Q: How can a minibinder hold a surface where small, nonpolar helical residues lie among charged and polar loops? The target is a lipoprotein from Streptosporangiaceae, possibly just one domain of it.

Target: MAQPARHTALSAALVLLSLTACSAQTPPQPTAAQAGETLKTHIDQIMRGANASDVKITDPGGKDIPCGEGKSIRTYAATGVNEIGSGDPDSLVLAMRGALDDDSQYLPVEIAVDQGRLRLFNPRLHTHLILESPSKGQMLALGETDCLPTR

Starting binder: MTDLEKTLFHYAEKGRYNNLKTILQYHFKKNVGYSDEKIQEVFDYFKKEGLSNEELVEYYIKARDEKNK

The predicted pose of the binder on its target:
């Protein structure tokens, strides 16, 4: 019965390859550059999803900032204004929070929404966000990564 | 119309449910005194019944005005 033996051998080979690939996975710790690109993507998404106009990149990032031997942080920052030209600081900070995808898993770590400020942390992605509205209509998103391997 | 109401209707009209919900969770608590459980019941009801985002904003405004009587 050559067909059963060939199917069994092919199935066993596919299973072994799958197990080998799964066993080769390491715990995900990004490099500073990888987390920095994620941070940039999230802040650009925040400005877009909150309907910000006149968006300005105030910190373009892209630099490894040393924070220990072989480790760096990355930063990124943008400002924008509310599209309708108004908006209370507490509401604009919450609009920026709500612009993140549901599966982003940013956790609030400092809550000062009544003062137009909210700090978020994503422990899986190693990214920190500070969302601010310093006055009506103004939106700021500032970000930095954890201290991560440069390479 | 207050700045809060303009902001709420802006995100409602743009179909920005997550922005709207995040703002309303705060203001239902702060200005109406709803519990987290009550707020979730309201959101679940509007979703289940297929009611519009603008109707959700109008519900908030009515609830706030009733509280302030």
């Amino acid at each position: 019965m050559a067909q059963p033996a060939r199917h069994t051998a092919l199935s066993a080979a596919l299973v072994l390859l799958s197990l080998t690939a799964c066993s080769a996975q390491t715990p995900p710790q990004p490099t500073a550059a990888q987390a920095g690109e994620t941070l940039k993507t999230h802040i650009d998404q925040i400005m877009r999803g909150a309907n910000a106009s006149d968006v300005k990149i105030t910190d373009p990032g892209g630099k490894d900032i040393p924070c220990g031997e072989g480790k760096s942080i990355r930063t990124y920052a943008a400002t924008g204004v509310n599209e309708i030209g108004s908006g209370d600081p507490d509401s604009l900070v919450l609009a920026m929070r709500g612009a993140l995808d549901d599966d982003s898993q940013y956790l609030p770590v400092e809550i000062a929404v009544d003062q137009g400020r909210l700090r978020l942390f994503n422990p899986r992605l190693h990214t920190h966000l500070i969302l601010e509205s310093p006055s009506k209509g103004q939106m700021l998103a500032l970000g930095e990564t954890d201290c991560l391997p440069t390479r | 119309m207050t700045d809060l109401e303009k902001t709420l209707f802006h995100y409602a009209e743009k179909g920005r449910y997550n922005n709207l919900k995040t703002i309303l969770q705060y203001h239902f608590k702060k200005n109406v005194g709803y519990s987290d459980e009550k707020i979730q019941e309201v959101f679940d009801y509007f979703k289940k019944e297929g009611l519009s985002n603008e109707e959700l904003v109008e519900y908030y405004i009515k609830a706030r005005d009733e509280k302030n009587k």

A: It has to cover the nonpolar patch while finding partners for the polar groups it buries. All structures and outcomes here are a structural model's predictions, plausible but untested by measurement. Each mutant is compared with the template, the best design so far.

Q: Binder D3, in helix 1, forms a salt bridge with target K136 but lies near the like-charged D88. Is D3->Y an upgrade?

A: No, it is predicted to be a large downgrade. The mutant has no reliable bound arrangement. Tyrosine gives up the salt bridge and adds bulk, either of which could be responsible.

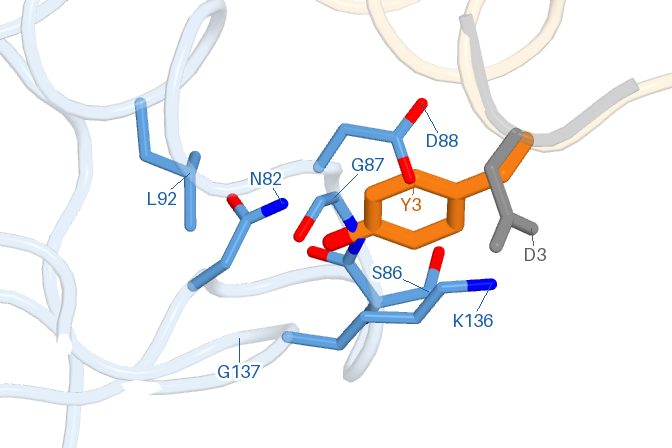
D3->Y overlaid on the template's pose near target D88 and K136, with the old side chain gray, the new one orange and target residues blue. Here and below, any dashes link polar atoms that lie close in one sampled model; the text follows the consensus of the predictions, so the two can differ.

Q: Binder I23, in helix 2, rests against target L94 and A95. Would I23->F hurt the grip?

A: Yes, predicted binding weakens sharply, and the binder cannot be placed with confidence. Phenylalanine is just as nonpolar, so its ring is probably too large to fit against the target helix.

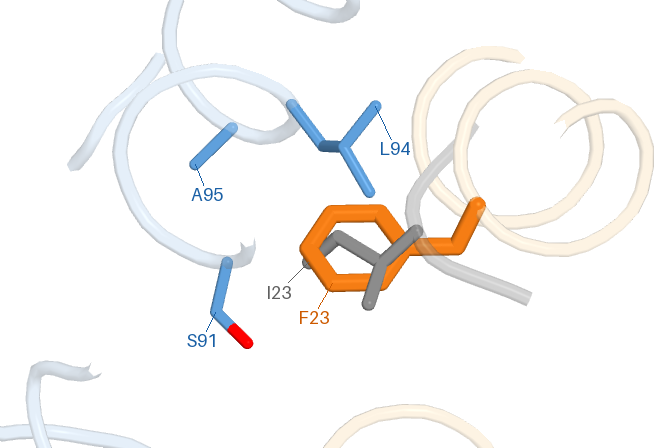
I23->F beside target S91, L94 and A95.

Q: Binder Y26, further along helix 2, lies against target D90, L94 and V113. What does Y26->R do to affinity?

A: It reduces predicted affinity. Arginine pairs with D90 and still touches L94 and V113, but a flexible chain likely covers those nonpolar residues less well than a ring.

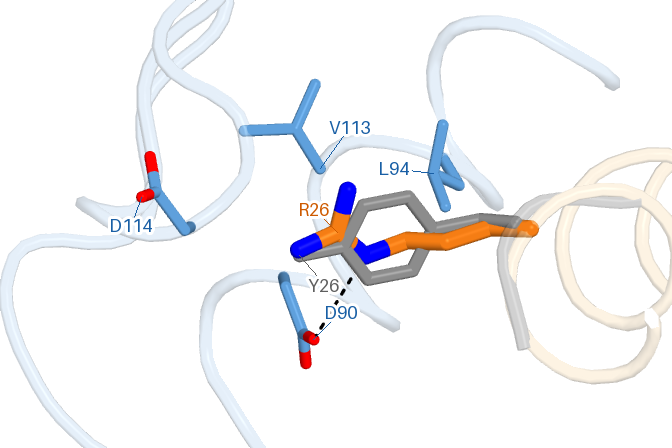
Y26->R among target D90, L94, V113 and D114.

Q: Binder H10, in helix 1, hydrogen-bonds to target N51 and touches E83 and I84. Is H10->F an upgrade?

A: Yes, it is a predicted upgrade and becomes the template. F10 lies against all three residues, and binder R16 gains a hydrogen bond to the backbone of target R48. A less polar ring may suit I84 well enough to outweigh the lost bond to N51.

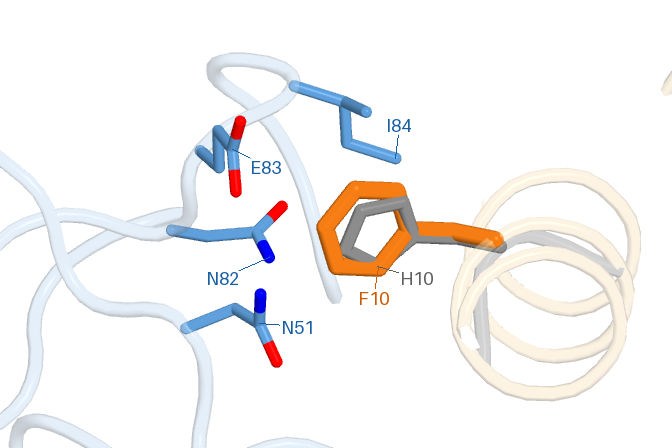
H10->F beside target N51, E83 and I84.

Q: Would D3->L, replacing the binder's partner for target K136, hurt the grip?

A: Yes, binding is expected to weaken. Leucine touches target S86, G87, D88 and K136, and binder T7 gains a bond to the D88 backbone, though binder Y26 loses touch with D90. Both substitutions at position 3 remove the salt bridge, suggesting that it matters more than relieving repulsion from D88.

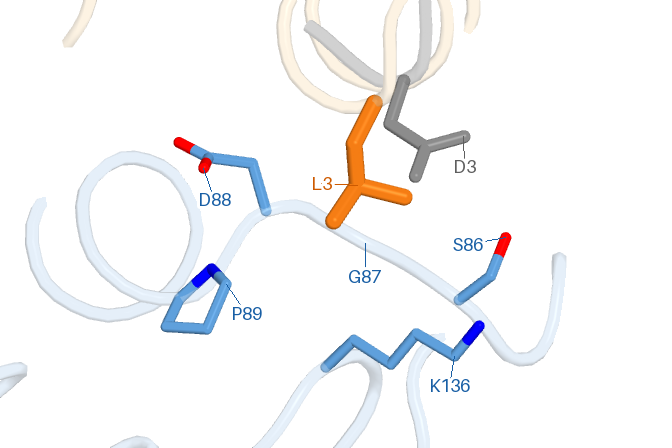
D3->L near target S86, G87, D88 and K136.

Q: In the template, binder N18 in helix 2 only grazes target G98 and D102. What does N18->E do to affinity?

A: Predicted affinity falls steeply. The new carboxylate sits near D102, so repulsion is the likely cause. Even a marginal contact can restrict which charge fits.

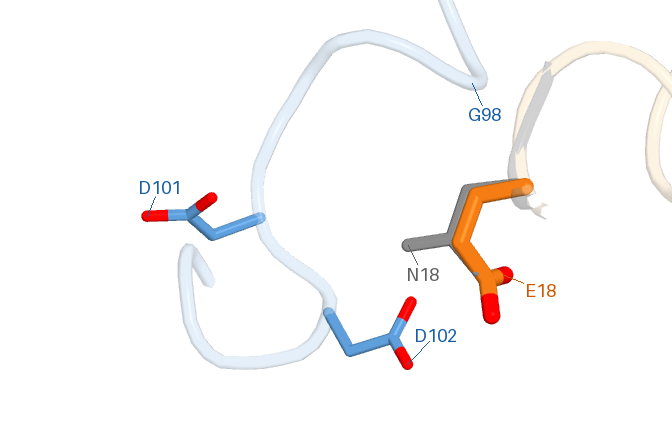
N18->E near target G98, D101 and D102.

Q: Binder I23 now contacts target S91, L94 and A95. Is I23->V an upgrade?

A: No, it is a sideways move in the model, and I23 stays. Valine reaches the same three residues. This spot seems to accept a slightly smaller branched side chain much more readily than a ring.

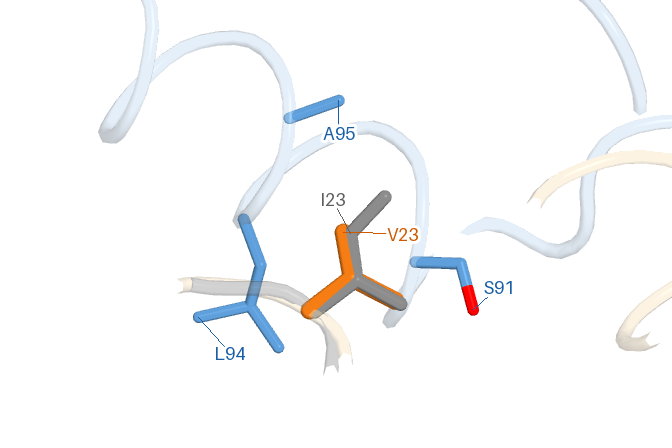
I23->V against target S91, L94 and A95.

Q: Binder K38, in helix 3, has no lasting contact with the target. Would K38->E hurt the grip?

A: No, predicted binding holds steady, and the template is unchanged. Glutamate makes no lasting contact either, which probably explains why reversing the charge matters so little.

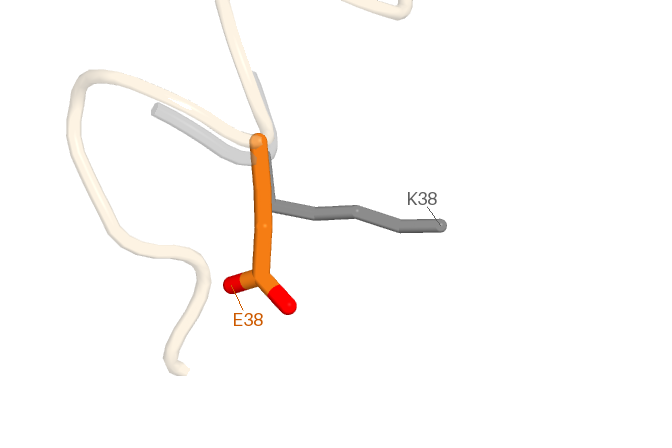
K38->E, with no target residue close enough to draw.

Q: Binder R16, in the loop between helices 1 and 2, hydrogen-bonds to target N51 and the R48 backbone, and lies against G49. What does R16->D do to affinity?

A: It greatly reduces predicted affinity, leaving no dependable pose. Aspartate is short and cannot donate a hydrogen bond to a backbone carbonyl, so it probably cannot take over arginine's role.

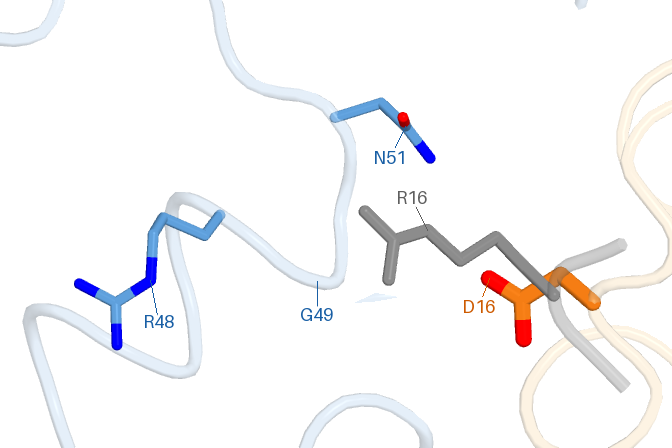
R16->D near target R48, G49 and N51.

Q: Binder Y11, in helix 1, covers target A50 and A95 and hydrogen-bonds to the A50 backbone. Is Y11->N an upgrade?

A: No, the prediction is a severe downgrade, with the binder's placement uncertain. Asparagine can form hydrogen bonds, but likely lacks both the reach and the surface to cover the two alanines.

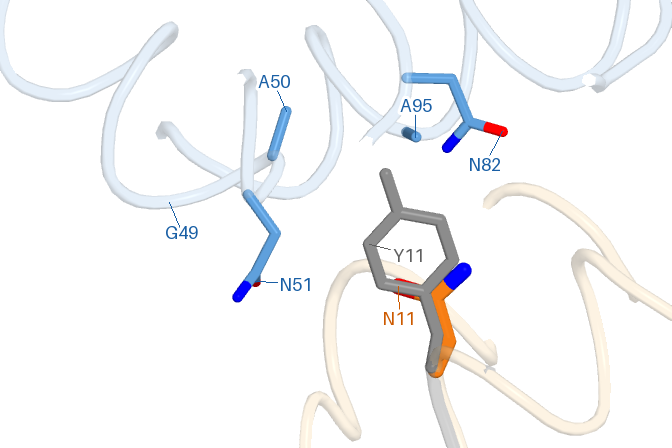
Y11->N overlaid on the template's pose near target A50, N51 and A95.

Q: Would R16->Y hurt the grip, given the arginine's bonds to target R48 and N51?

A: Yes, modelled binding is much weaker. Tyrosine rests against G49 and N51, and binder N19 gains contact with target A95, but both of arginine's hydrogen bonds disappear. Filling the space is apparently not enough.

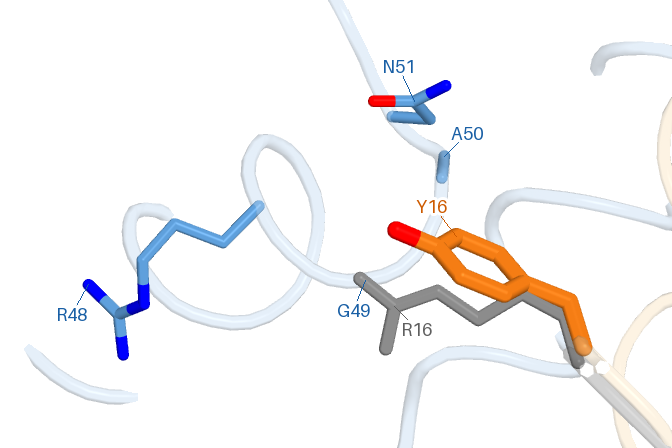
R16->Y beside target R48, G49 and N51.

Q: What does Y26->W do to affinity, changing the ring that meets target D90, L94 and V113?

A: It leaves predicted affinity about the same, so Y26 stays. Tryptophan hydrogen-bonds to D90 and touches L94, V113 and D114, while binder N18 gains bonds to the backbone of target G98 and L100. The extra contacts bring no clear gain, but the contrast with arginine suggests that an aromatic face is what counts.

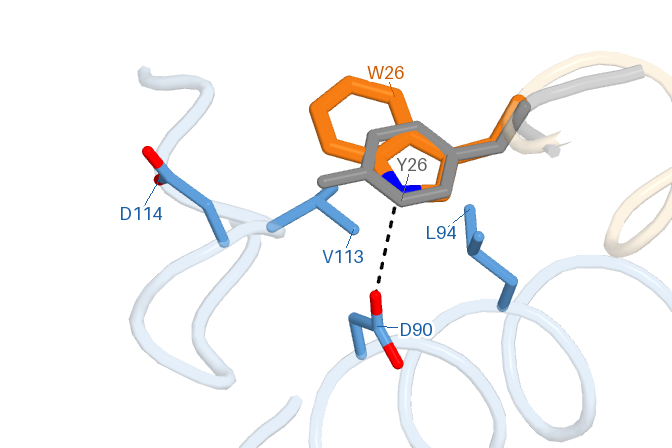
Y26->W among target D90, L94, V113 and D114.

Q: Binder K21, in helix 2, just brushes target D102. Is K21->R an upgrade?

A: No, the model makes it a sideways move, and K21 is kept. Arginine forms a salt bridge with D102, but such a pair at the interface's edge may gain little over contact with water.

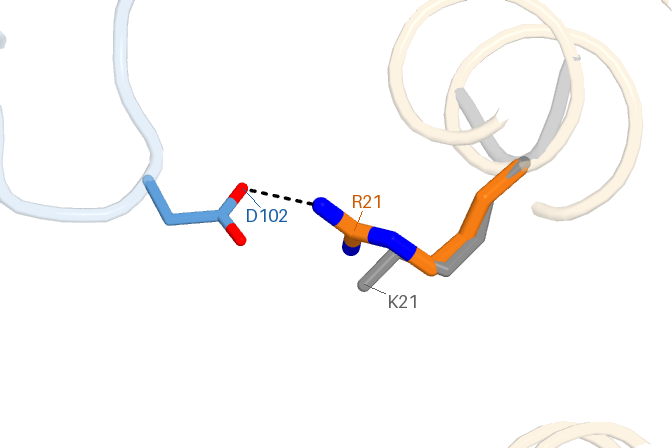
K21->R beside target D102.

Q: Binder T22, in helix 2, sits against target L94, R97 and G98. Would T22->E hurt the grip?

A: No, binding should hold steady by prediction, and T22 remains. Glutamate touches L94 and R97 without forming a salt bridge. It loses G98, but binder N18 settles against that residue and binder N19 against target A95, which may compensate.

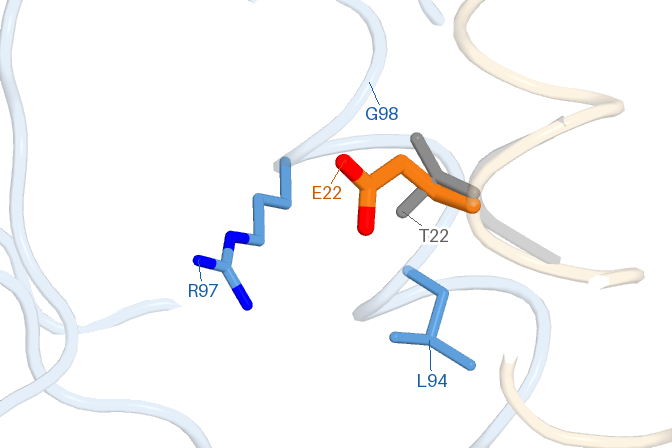
T22->E near target L94, R97 and G98.

Q: What does R16->W do to affinity, replacing the side chain that reaches across target R48, G49 and N51?

A: It cuts predicted affinity heavily, and no trustworthy pose emerges. Tryptophan has a hydrogen-bond donor, but its rigid ring probably cannot reproduce arginine's bonding geometry.

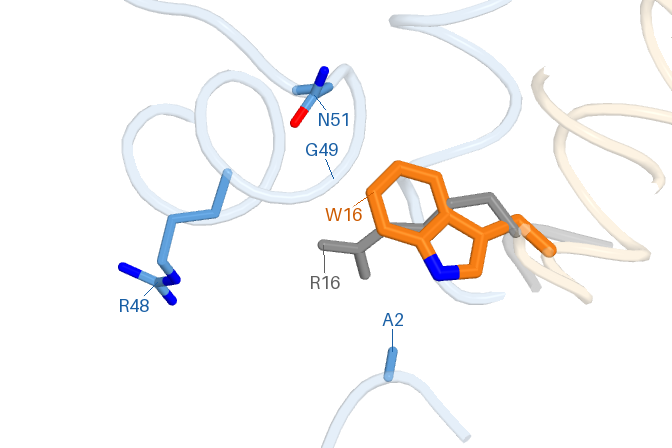
R16->W near target R48, G49 and N51.

Q: Is K21->H an upgrade over the lysine and its light contact with target D102?

A: No, it is a predicted downgrade. The shorter, mostly neutral histidine has no persistent target contact. Since lysine and arginine fare alike, a long, positive side chain near D102 seems useful.

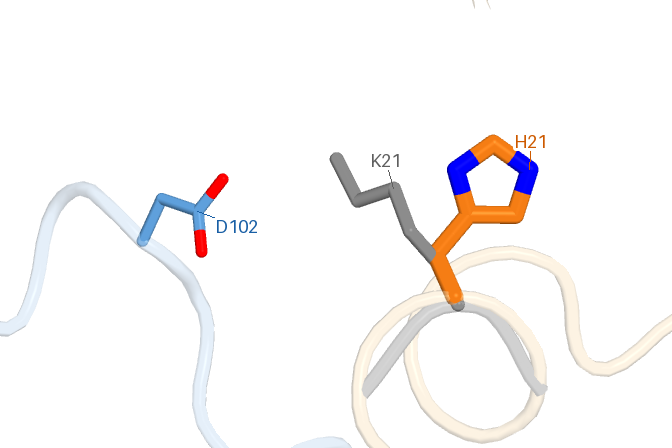
K21->H near target D102.

Q: Would R16->A hurt the grip by trimming the side chain that bonds to target R48 and N51?

A: Yes, the expected loss of binding is large. Alanine hardly reaches N51. Because it adds neither bulk nor negative charge, the losses at this position most likely share a cause: arginine's own interactions are missing.

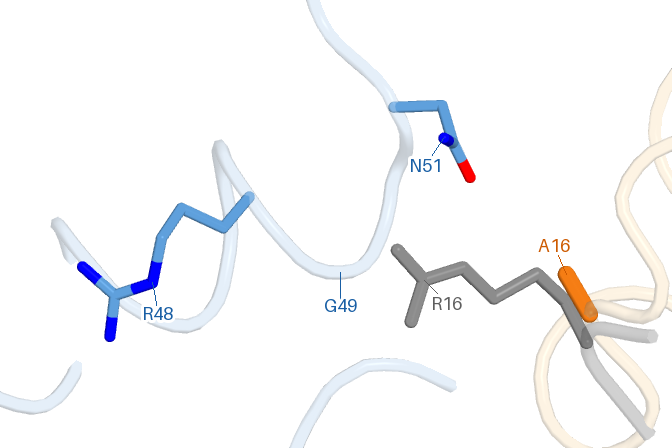
R16->A near target R48, G49 and N51.

Q: Binder N19, early in helix 2, hydrogen-bonds to the backbone of target G49 and A95. What does N19->F do to affinity?

A: It lowers predicted affinity drastically, with no convincing bound arrangement. A residue this close to the target's backbone probably has no room for a phenyl ring.

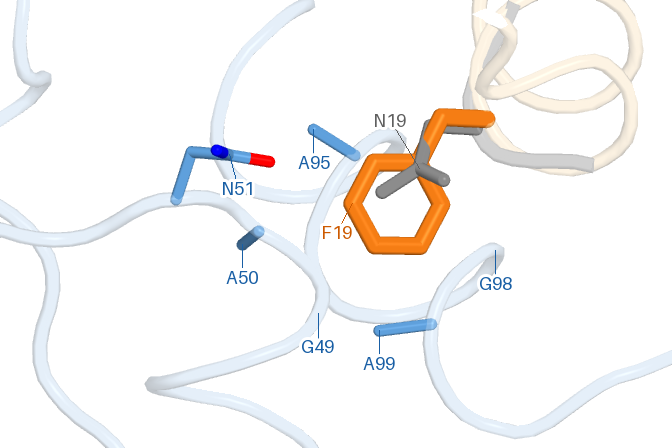
N19->F overlaid on the template's pose near target G49, A95, G98 and A99.

Q: Is N19->P an upgrade over the asparagine and its bonds to target G49 and A95?

A: Yes, it is a predicted upgrade and becomes the template. Proline nestles against A95, G98 and A99, and binder K14 gains contact with target N51, although binder H27 loses its bond to target S91. Asparagine's bonds thus appear dispensable. A compact, nonpolar ring likely suits these small residues, and proline is often well tolerated in a helix's first turn.

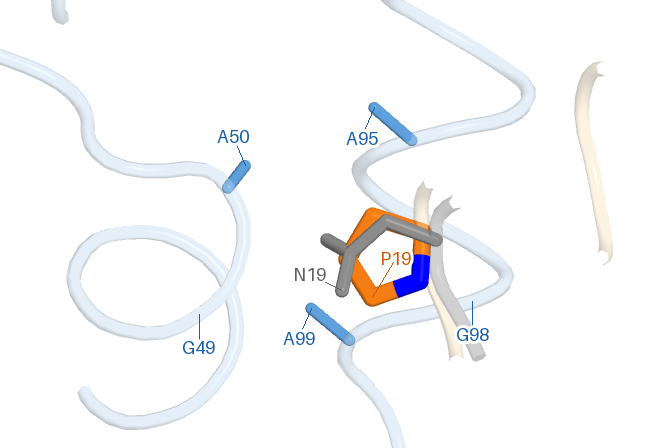
N19->P against target A95, G98 and A99.

Q: Which design is best overall?

A: The one carrying H10->F and N19->P. Its predicted binding is far better than the starting binder's, and its interface is modelled with confidence.

Final binder: MTDLEKTLFFYAEKGRYNPLKTILQYHFKKNVGYSDEKIQEVFDYFKKEGLSNEELVEYYIKARDEKNK

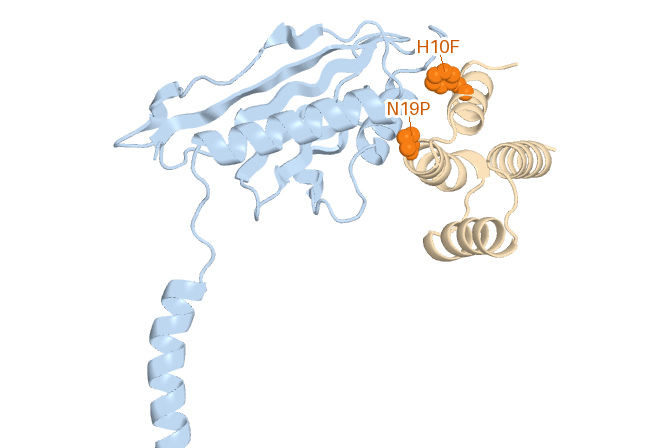
The final complex, with the target pale blue, the binder pale orange and the side chains that differ from the start as orange spheres.

Q: What does this target want from a binder?

A: The predictions favor close-fitting, largely nonpolar side chains along the target helix that bears L94 and A95: proline at binder position 19, isoleucine or valine at 23, and tyrosine or tryptophan at 26. They also favor F10 against target I84, and Y11 over target A50 and A95.

The preferred polar anchors are binder R16, bonded to target N51 and the R48 backbone, and binder D3, paired with target K136. Binder K14 pairs with target E83, though no substitution probes it. Position 21 does best with lysine or arginine near target D102, while 22 and 38 accept glutamate.

The predictions argue against phenylalanine at 19 or 23, glutamate at 18, arginine at 26, histidine at 21, and giving up D3, Y11 or R16. An added salt bridge or hydrogen bond does not by itself promise better predicted binding.